# Minibinder substitutions against a DUF2268 protease

A glutamate flanked by histidines, an arrangement typical of zinc proteases, marked the site studied here. The target was a predicted Zn-dependent protease (DUF2268) from Gammaproteobacteria, and the binder was a three-helix protein of 76 residues. Every structure and every effect on binding below was computed, not measured.

Target sequence: MSQMNLHILNAQKKLTAHCEWLQINLTDTYEQAKRLMPIHSLDVVVKAGKFVIPEKGHLGFCPEAGVIYITVDPENSAFCKNDAHSIERMFVHELHHAVRWTGPGYGSTLGEVLVSEGLAGHFSIELFGGEPEPWESLQSDTIQPYYPQMLENWHRTDYDHNAWFFGTGDLPRWLGYTAGFNLISRYLASSPNLKASMLANINAEELKDFI

Starting binder: SRERNVEDMKERIEEALEEIEESGVDDEYTREVYDFLQSLLEMLDNADEMTNYQLHRIFYYAEYARDEIRKHLAAQ

Here is the predicted structure of the unmutated complex.
């Protein structure tokens, strides 16, 4: 029923050595995620380029519903090694957001955004194992001072989004990503049968007590 | 607010574009980052038609690109 249309841009022959692997790997990843959640049809466009996350060798961008652009740098050793299922984890992170969008959505409050990002991060580990990403791994003493602020702003739609996630103000960079990831970790630990794939429709209010 | 977050990010993108132009650096990486930042800025002109998810992704990549280009220019 739902399908992934994969488009590998290789007219310049920069991806020839990788085309077969990209085709098989991304298709298999889509099918694995689809067995766990009702994933919609989408187009995935892969191109060669230099603007990637250096430690990963790739960069994913979703400018609109149903389309994911992936830039890979075939000269980047992290891309070629693909340690810890790096590109697969990035891909399924986005797929979780896509499924949640058909339910309660990504959200508009601080709490809703924390939950949406935390769930997507956990889904990556649910499928492919490995460690939390660097932005999900800030140290406890870095984030703990901000839990009272997080509770105060839980229902706010007018919170400073860029400060909470991207370090544009006085808050630690990635604070929201780590706090959201840890929040979901605590929730999953309280009920051993739960997985991020099962929580695509959960309301953020159900998670508030696990801060 | 949503509107404030969009305007703040547009300003930060515009600052990065100006920094690139003033640097005089013209390599393949810098051109790719410039074009990418321009495309994000153009997308934000239609921000009121976007979901919060789409805005979050644009903001994430705008800040990432801004950081990366500043590091790159400083190393030149």
């Amino acid at each position: 029923m739902s399908q992934m249309n994969l488009h590998i841009l290789n007219a310049q022959k920069k991806l020839t050595a990788h085309c077969e692997w990209l085709q098989i790997n991304l298709t298999d990843t889509y099918e694995q995620a689809k067995r766990l959640m009702p994933i919609h049809s989408l187009d995935v466009v892969v191109k060669a380029g230099k603007f990637v996350i250096p430690e990963k060798g790739h960069l994913g961008f979703c400018p609109e519903a149903g389309v994911i652009y992936i830039t890979v740098d075939p000269e980047n050793s992290a891309f070629c090694k693909n340690d810890a299922h790096s590109i697969e984890r990035m891909f399924v992170h986005e797929l979780h957001h896509a499924v949640r969008w058909t339910g309660p959505g990504y959200g508009s409050t601080l709490g809703e955004v924390l939950v949406s990002e935390g769930l997507a991060g956990h889904f990556s580990i649910e499928l492919f194992g490995g460690e939390p990403e660097p932005w999900e791994s800030l140290q406890s003493d870095t984030i703990q001072p901000y839990y009272p602020q997080m509770l105060e702003n839980w229902h706010r739609t007018d919170y400073d989004h860029n400060a909470w996630f991207f370090g544009t103000g006085d808050l630690p960079r990635w604070l929201g990503y780590t706090a959201g990831f840890n929040l979901i970790s605590r929730y999953l630990a309280s009920s051993p049968n739960l997985k991020a794939s099962m929580l695509a429709n959960i309301n953020a209010e159900e998670l508030k007590d696990f801060i | 607010s949503r509107e404030r977050n969009v305007e703040d990010m547009k300003e930060r993108i515009e600052e990065a574009l100006e920094e690139i132009e003033e640097s005089g650096v013209d390599d393949e990486y810098t051109r790719e980052v410039y074009d990418f930042l321009q495309s994000l800025l153009e997308m934000l002109d239609n921000a009121d038609e976007m979901t919060n998810y789409q805005l979050h992704r644009i903001f994430y990549y705008a800040e990432y690109a801004r950081d990366e280009i500043r590091k790159h220019l400083a190393a030149q």

Each candidate was built on the current lead, initially the starting binder, and compared with it. All substitutions were in the binder.

## 1. N52→Q

N52, in helix 3, hydrogen-bonded to the backbone of target G107 and touched S108. With N52→Q, predicted binding stayed about level, and the substitution was not kept. The longer amide lay against target Y106, G107 and S108 and bonded to H161, apparently trading one hydrogen bond for a comparable one.

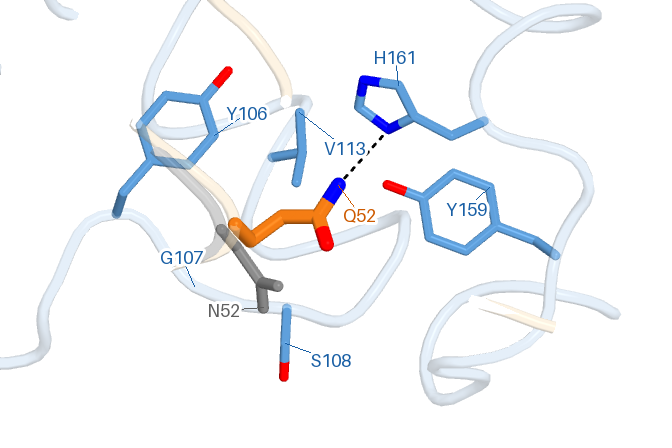
Binder N52→Q, with the old side chain in gray, the new one in orange, and target residues including Y106, G107, S108 and H161 in blue. Dashes in these pictures mark polar contacts in a single prediction; some don't hold up in repeat predictions, and the text doesn't count them.

## 2. N5→D + E63→M + Y64→W

N5, in helix 1, made a backbone hydrogen bond to target N162. In helix 3, E63 touched target F166, while Y64 met F51, I53 and L59 and bonded to the V52 backbone. Our model suggested that these substitutions enhanced recognition of the target, and the candidate became the current lead.

W64 spread across target F51, V52, I53, P54 and L59, and M63 touched F166 and T168. D5 added target H161, though it sat near the like-charged D160. Broader nonpolar contact probably helped, but no substitution was tested alone.

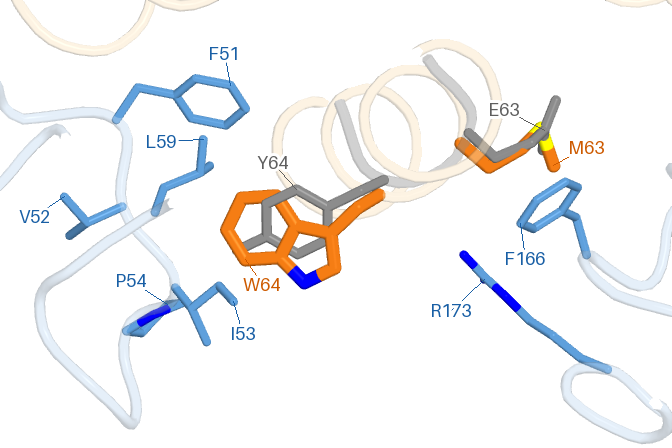
Binder Y64→W + E63→M with target F51, I53, P54, L59 and F166.

## 3. E32→F + Y61→W

E32, in helix 2, touched target G49 and K50 and hydrogen-bonded to the K50 and F51 backbone. Y61, in helix 3, lay along the target strand L59–F61, bonding to the G60 backbone. Carrying both substitutions, the modelled complex appeared far less stable than the current lead. No reliable placement emerged, perhaps because hydrogen bonds were lost or the larger rings crowded the interface.

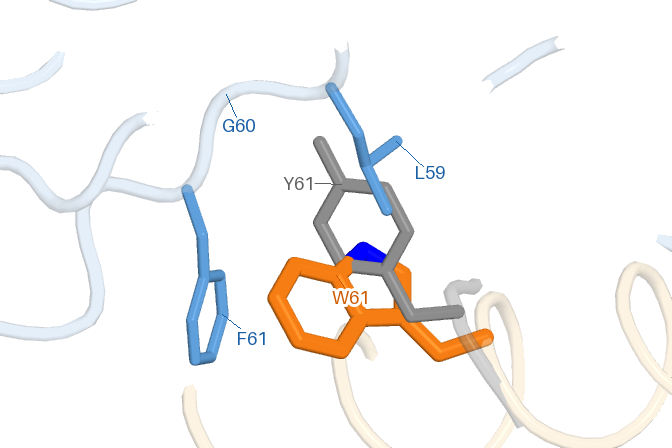
Binder Y61→W with target L59, G60 and F61.

## 4. A65→K + D67→F

In helix 3, A65 rested against target F51, and D67 formed a salt bridge with target R173. Predicted binding fell sharply with this pair, and the binder's position became uncertain. Lysine may have forced a long, charged chain into a small nonpolar space, while phenylalanine could not preserve the salt bridge.

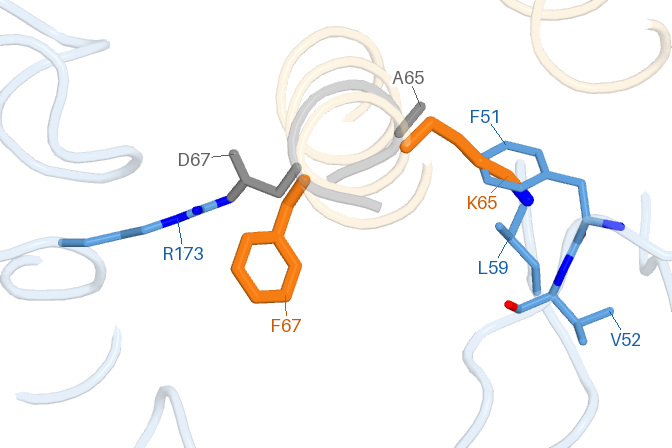
Binder A65→K + D67→F, overlaid on the earlier design's pose, with target F51, V52, L59 and R173.

## 5. E32→F + L40→I + I58→S

E32 held the target backbone at K50 and F51, while L40 in helix 2 and I58 in helix 3 both touched target F61. Our model suggested that the combination severely hindered recognition, and it gave no trustworthy arrangement. E32→F had now featured in two large losses, but never alone, and poorer cover of target F61 was also a plausible cause.

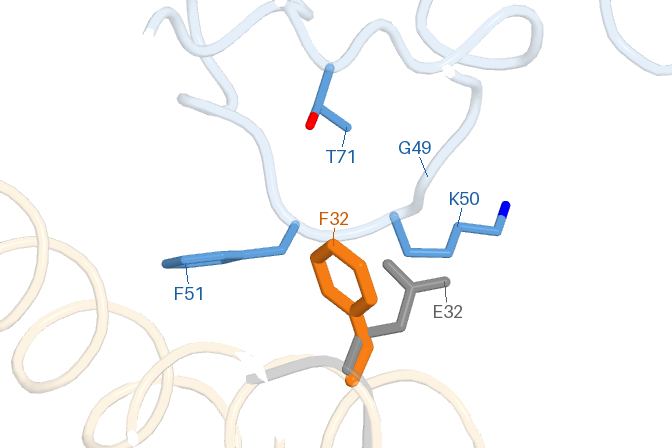
Binder E32→F, overlaid on the earlier design's pose, with target G49, K50, F51 and T71.

## 6. E32→M + Y61→I + D67→S

E32 and Y61 hydrogen-bonded to the target backbone, and D67 paired with target R173. With all three replaced, the computed complex looked much less stable than the current lead. Its contacts could not be assigned reliably. Removing these polar links together may have left too little to orient the helices.

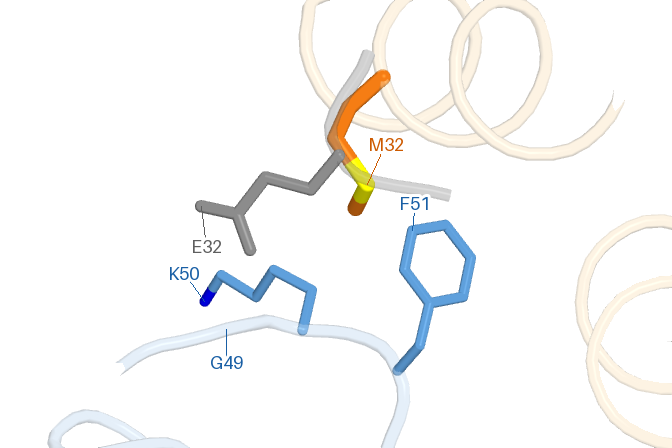
Binder E32→M with target G49, K50 and F51.

## 7. F36→Y + Y60→F + W64→Y

F36, in helix 2, touched target F51. In helix 3, Y60 met target F166, W174 and Y177, and W64 covered F51–P54 and L59. Predicted binding dropped steeply with these substitutions.

Y36 and F60 kept their partners, with F60 adding target W135, but Y64 touched only I53. Binder D5, Y29 and L40 also lost contacts. The smaller footprint at position 64 was a likely contributor, though it was not isolated.

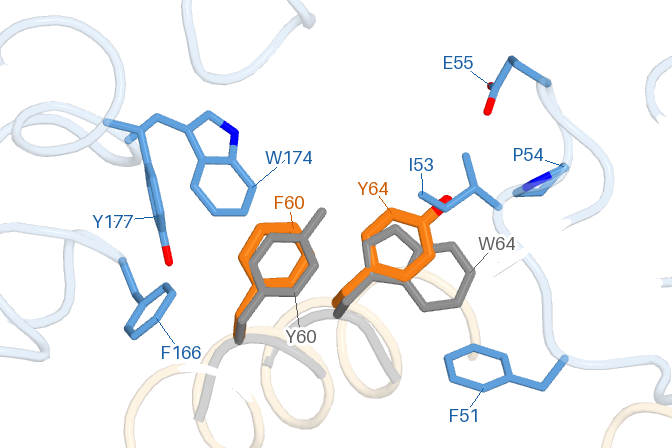
Binder W64→Y + Y60→F with target F51, I53, P54, F166, W174 and Y177.

## 8. E28→K + R57→I + Y60→N

E28, in helix 2, touched target K50. In helix 3, R57 formed a salt bridge with target E94, and Y60 sat among F166, W174 and Y177. The model pointed to far poorer recognition and left the binding mode unresolved. Lysine may have repelled target K50, isoleucine could not pair with E94, and asparagine probably suited the aromatic patch poorly.

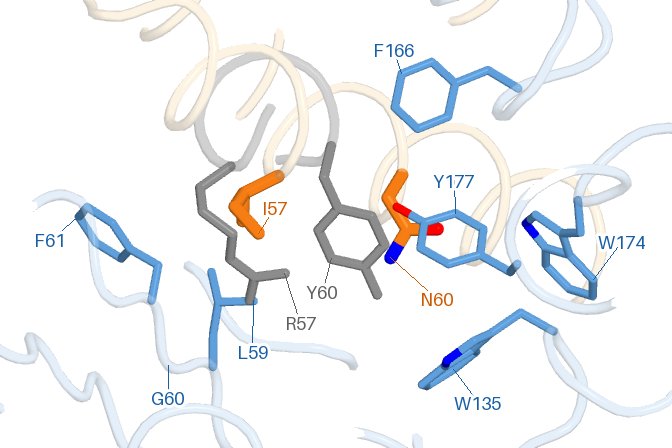
Binder Y60→N + R57→I with target L59, F61, F166, W174 and Y177.

## 9. V33→S

V33, in helix 2, leaned on target F51. Carrying V33→S, the predicted complex appeared less stable than the current lead. Serine still reached that ring and binder F36 gained target F61, but binder D5, Q54 and I58 lost contacts. The smaller, polar side chain may have shifted how the helices sat.

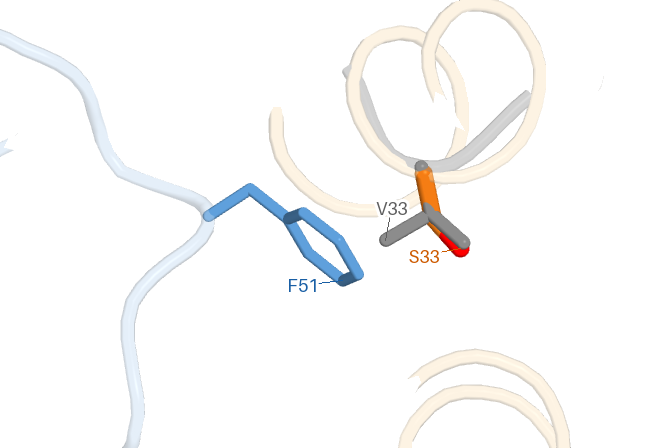
Binder V33→S with target F51.

## 10. Y61→S

Y61 lay along target L59, G60 and F61 and bonded to the G60 backbone. Predicted binding went up with Y61→S, making this candidate the current lead.

Serine touched only target F61, and binder I58 and Y60 lost contacts. However, binder R57 took over the bond to G60, and F36 reached target F61. Removing the bulky ring probably gave neighbouring side chains room to settle against the strand.

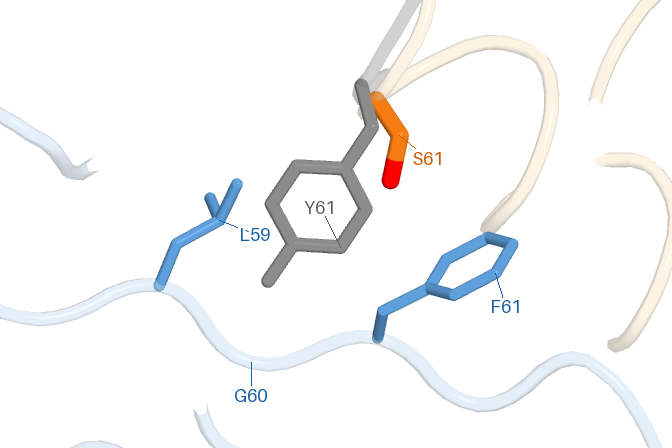
Binder Y61→S with target L59, G60 and F61.

## 11. N52→L + Y60→L

N52 bonded to the backbone of target G107, and Y60 touched target F166 and W174. Our model suggested that the two leucines improved recognition, and both joined the current lead.

L52 nestled among target Y106, S108, V113 and H161, while L60 kept the tyrosine's partners. Binder R2 also gained a bond to the target S108 backbone. Nonpolar packing near V113 may have outweighed the lost hydrogen bond, although either leucine could have supplied the gain.

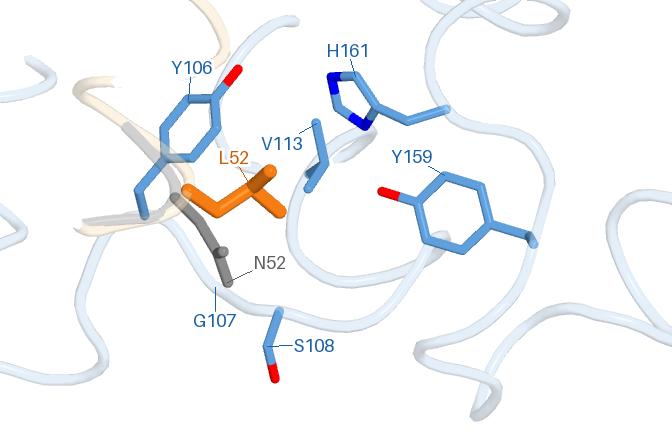
Binder N52→L with target Y106, S108, V113 and H161.

## 12. T51→Y

T51, in the loop before helix 3, rested on target W101. With tyrosine there, the modelled complex seemed far less stable than the current lead. Y51 still touched W101, but binder R2 lost its bond to target S108, and L52 lost V113. The large ring may have displaced the start of the helix, though these modest changes did not fully explain the drop.

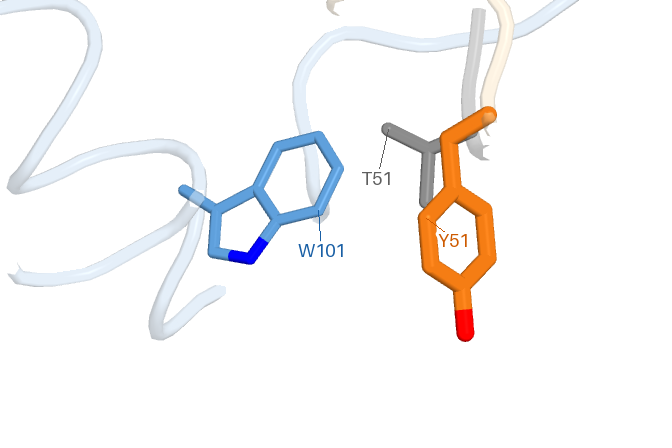
Binder T51→Y with target W101.

## 13. R12→E + F36→R + Y53→W

R12, in helix 1, bonded to the backbone of target T168, and F36 touched target F51 and F61. Y53, in helix 3, met target C62, H97 and Y106 and hydrogen-bonded to E94, the histidine-flanked glutamate. Expected binding went down greatly, and no dependable structure resulted. The reversed charge, an arginine between phenylalanines and the missing tyrosine hydroxyl were all possible causes.

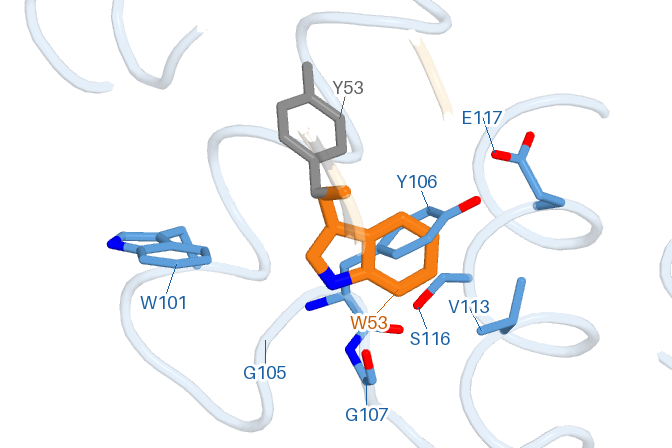
Binder Y53→W, overlaid on the earlier design's pose, with target W101, Y106, V113 and E117.

## 14. R4→Q + L40→R

R4, in helix 1, only grazed target D160, while L40 sat against target F61. According to the model, this pair strongly impaired recognition. Q4 found no consistent partner, R40 scarcely reached F61, and binder L52 lost target V113. Exchanging nonpolar packing for a charge at position 40 seemed the likelier cause, but it was not tested separately.

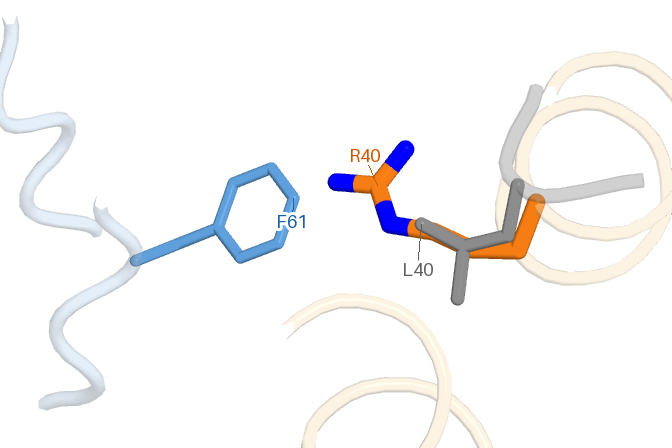
Binder L40→R with target F61.

## 15. V33→S + Q54→E + R57→H

V33 touched target F51. In helix 3, Q54 met target P63 and E64, while R57 touched C62 and formed a salt bridge with E94. Carrying these substitutions, the computed complex appeared more stable than the current lead, which it replaced.

E54 and H57 both lay against target F61, with H57 also reaching L59. S33 kept target F51, and binder E32 gained a salt bridge with K50. Closer packing along the strand may have repaid the lost E94 pairing. V33→S had been unfavorable alone, so it either behaved differently here or was outweighed.

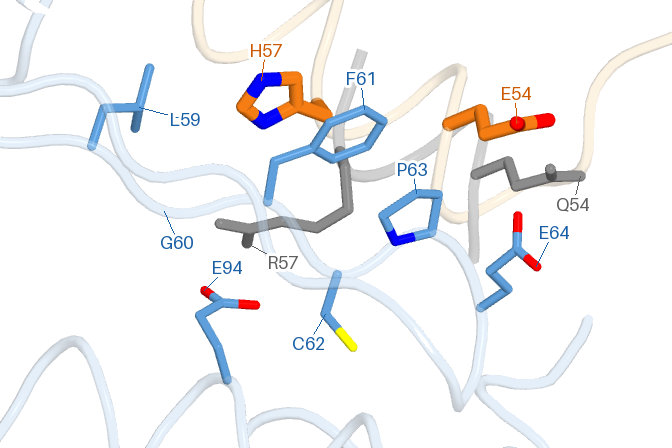
Binder R57→H + Q54→E with target L59, F61, C62, P63, E64 and E94.

## The final design

Candidate 15 was the best overall, with a confidently modelled interface and far better predicted binding than the start. It combined N5→D + V33→S + N52→L + Q54→E + R57→H + Y60→L + Y61→S + E63→M + Y64→W, from candidates 2, 10, 11 and 15.

Final sequence: SRERDVEDMKERIEEALEEIEESGVDDEYTRESYDFLQSLLEMLDNADEMTLYELHHIFLSAMWARDEIRKHLAAQ

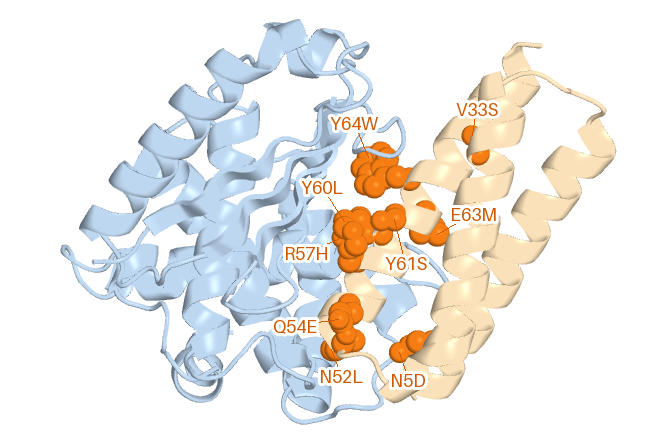
The whole final complex, with the target in pale blue, the binder in pale orange, and side chains that differ from the start as orange spheres.

## What the predictions favored

Binder helix 3 carried most of the interface. The predictions favored designs with nonpolar side chains along it: leucine at 52 beside target V113, leucine at 60 and methionine at 63 against F166, and tryptophan at 64 over I53 and P54. Facing the target's L59–F61 strand, serine was preferred to tyrosine at 61, the only gain traced to a single substitution. Binder E54 and H57 were favored there in combination.

The leading designs all retained polar anchors: binder Y53 to target E94, H56 to H161 and Y177, D67 to R173, and E32 to K50. Their individual contributions were never isolated.

The predictions argued against a bulky ring at binder position 51. Less directly, because these changes came in combinations, they argued against replacing E32 or D67, putting asparagine at 60, or placing positive charges at 36, 40 or 65, near target F51 and F61.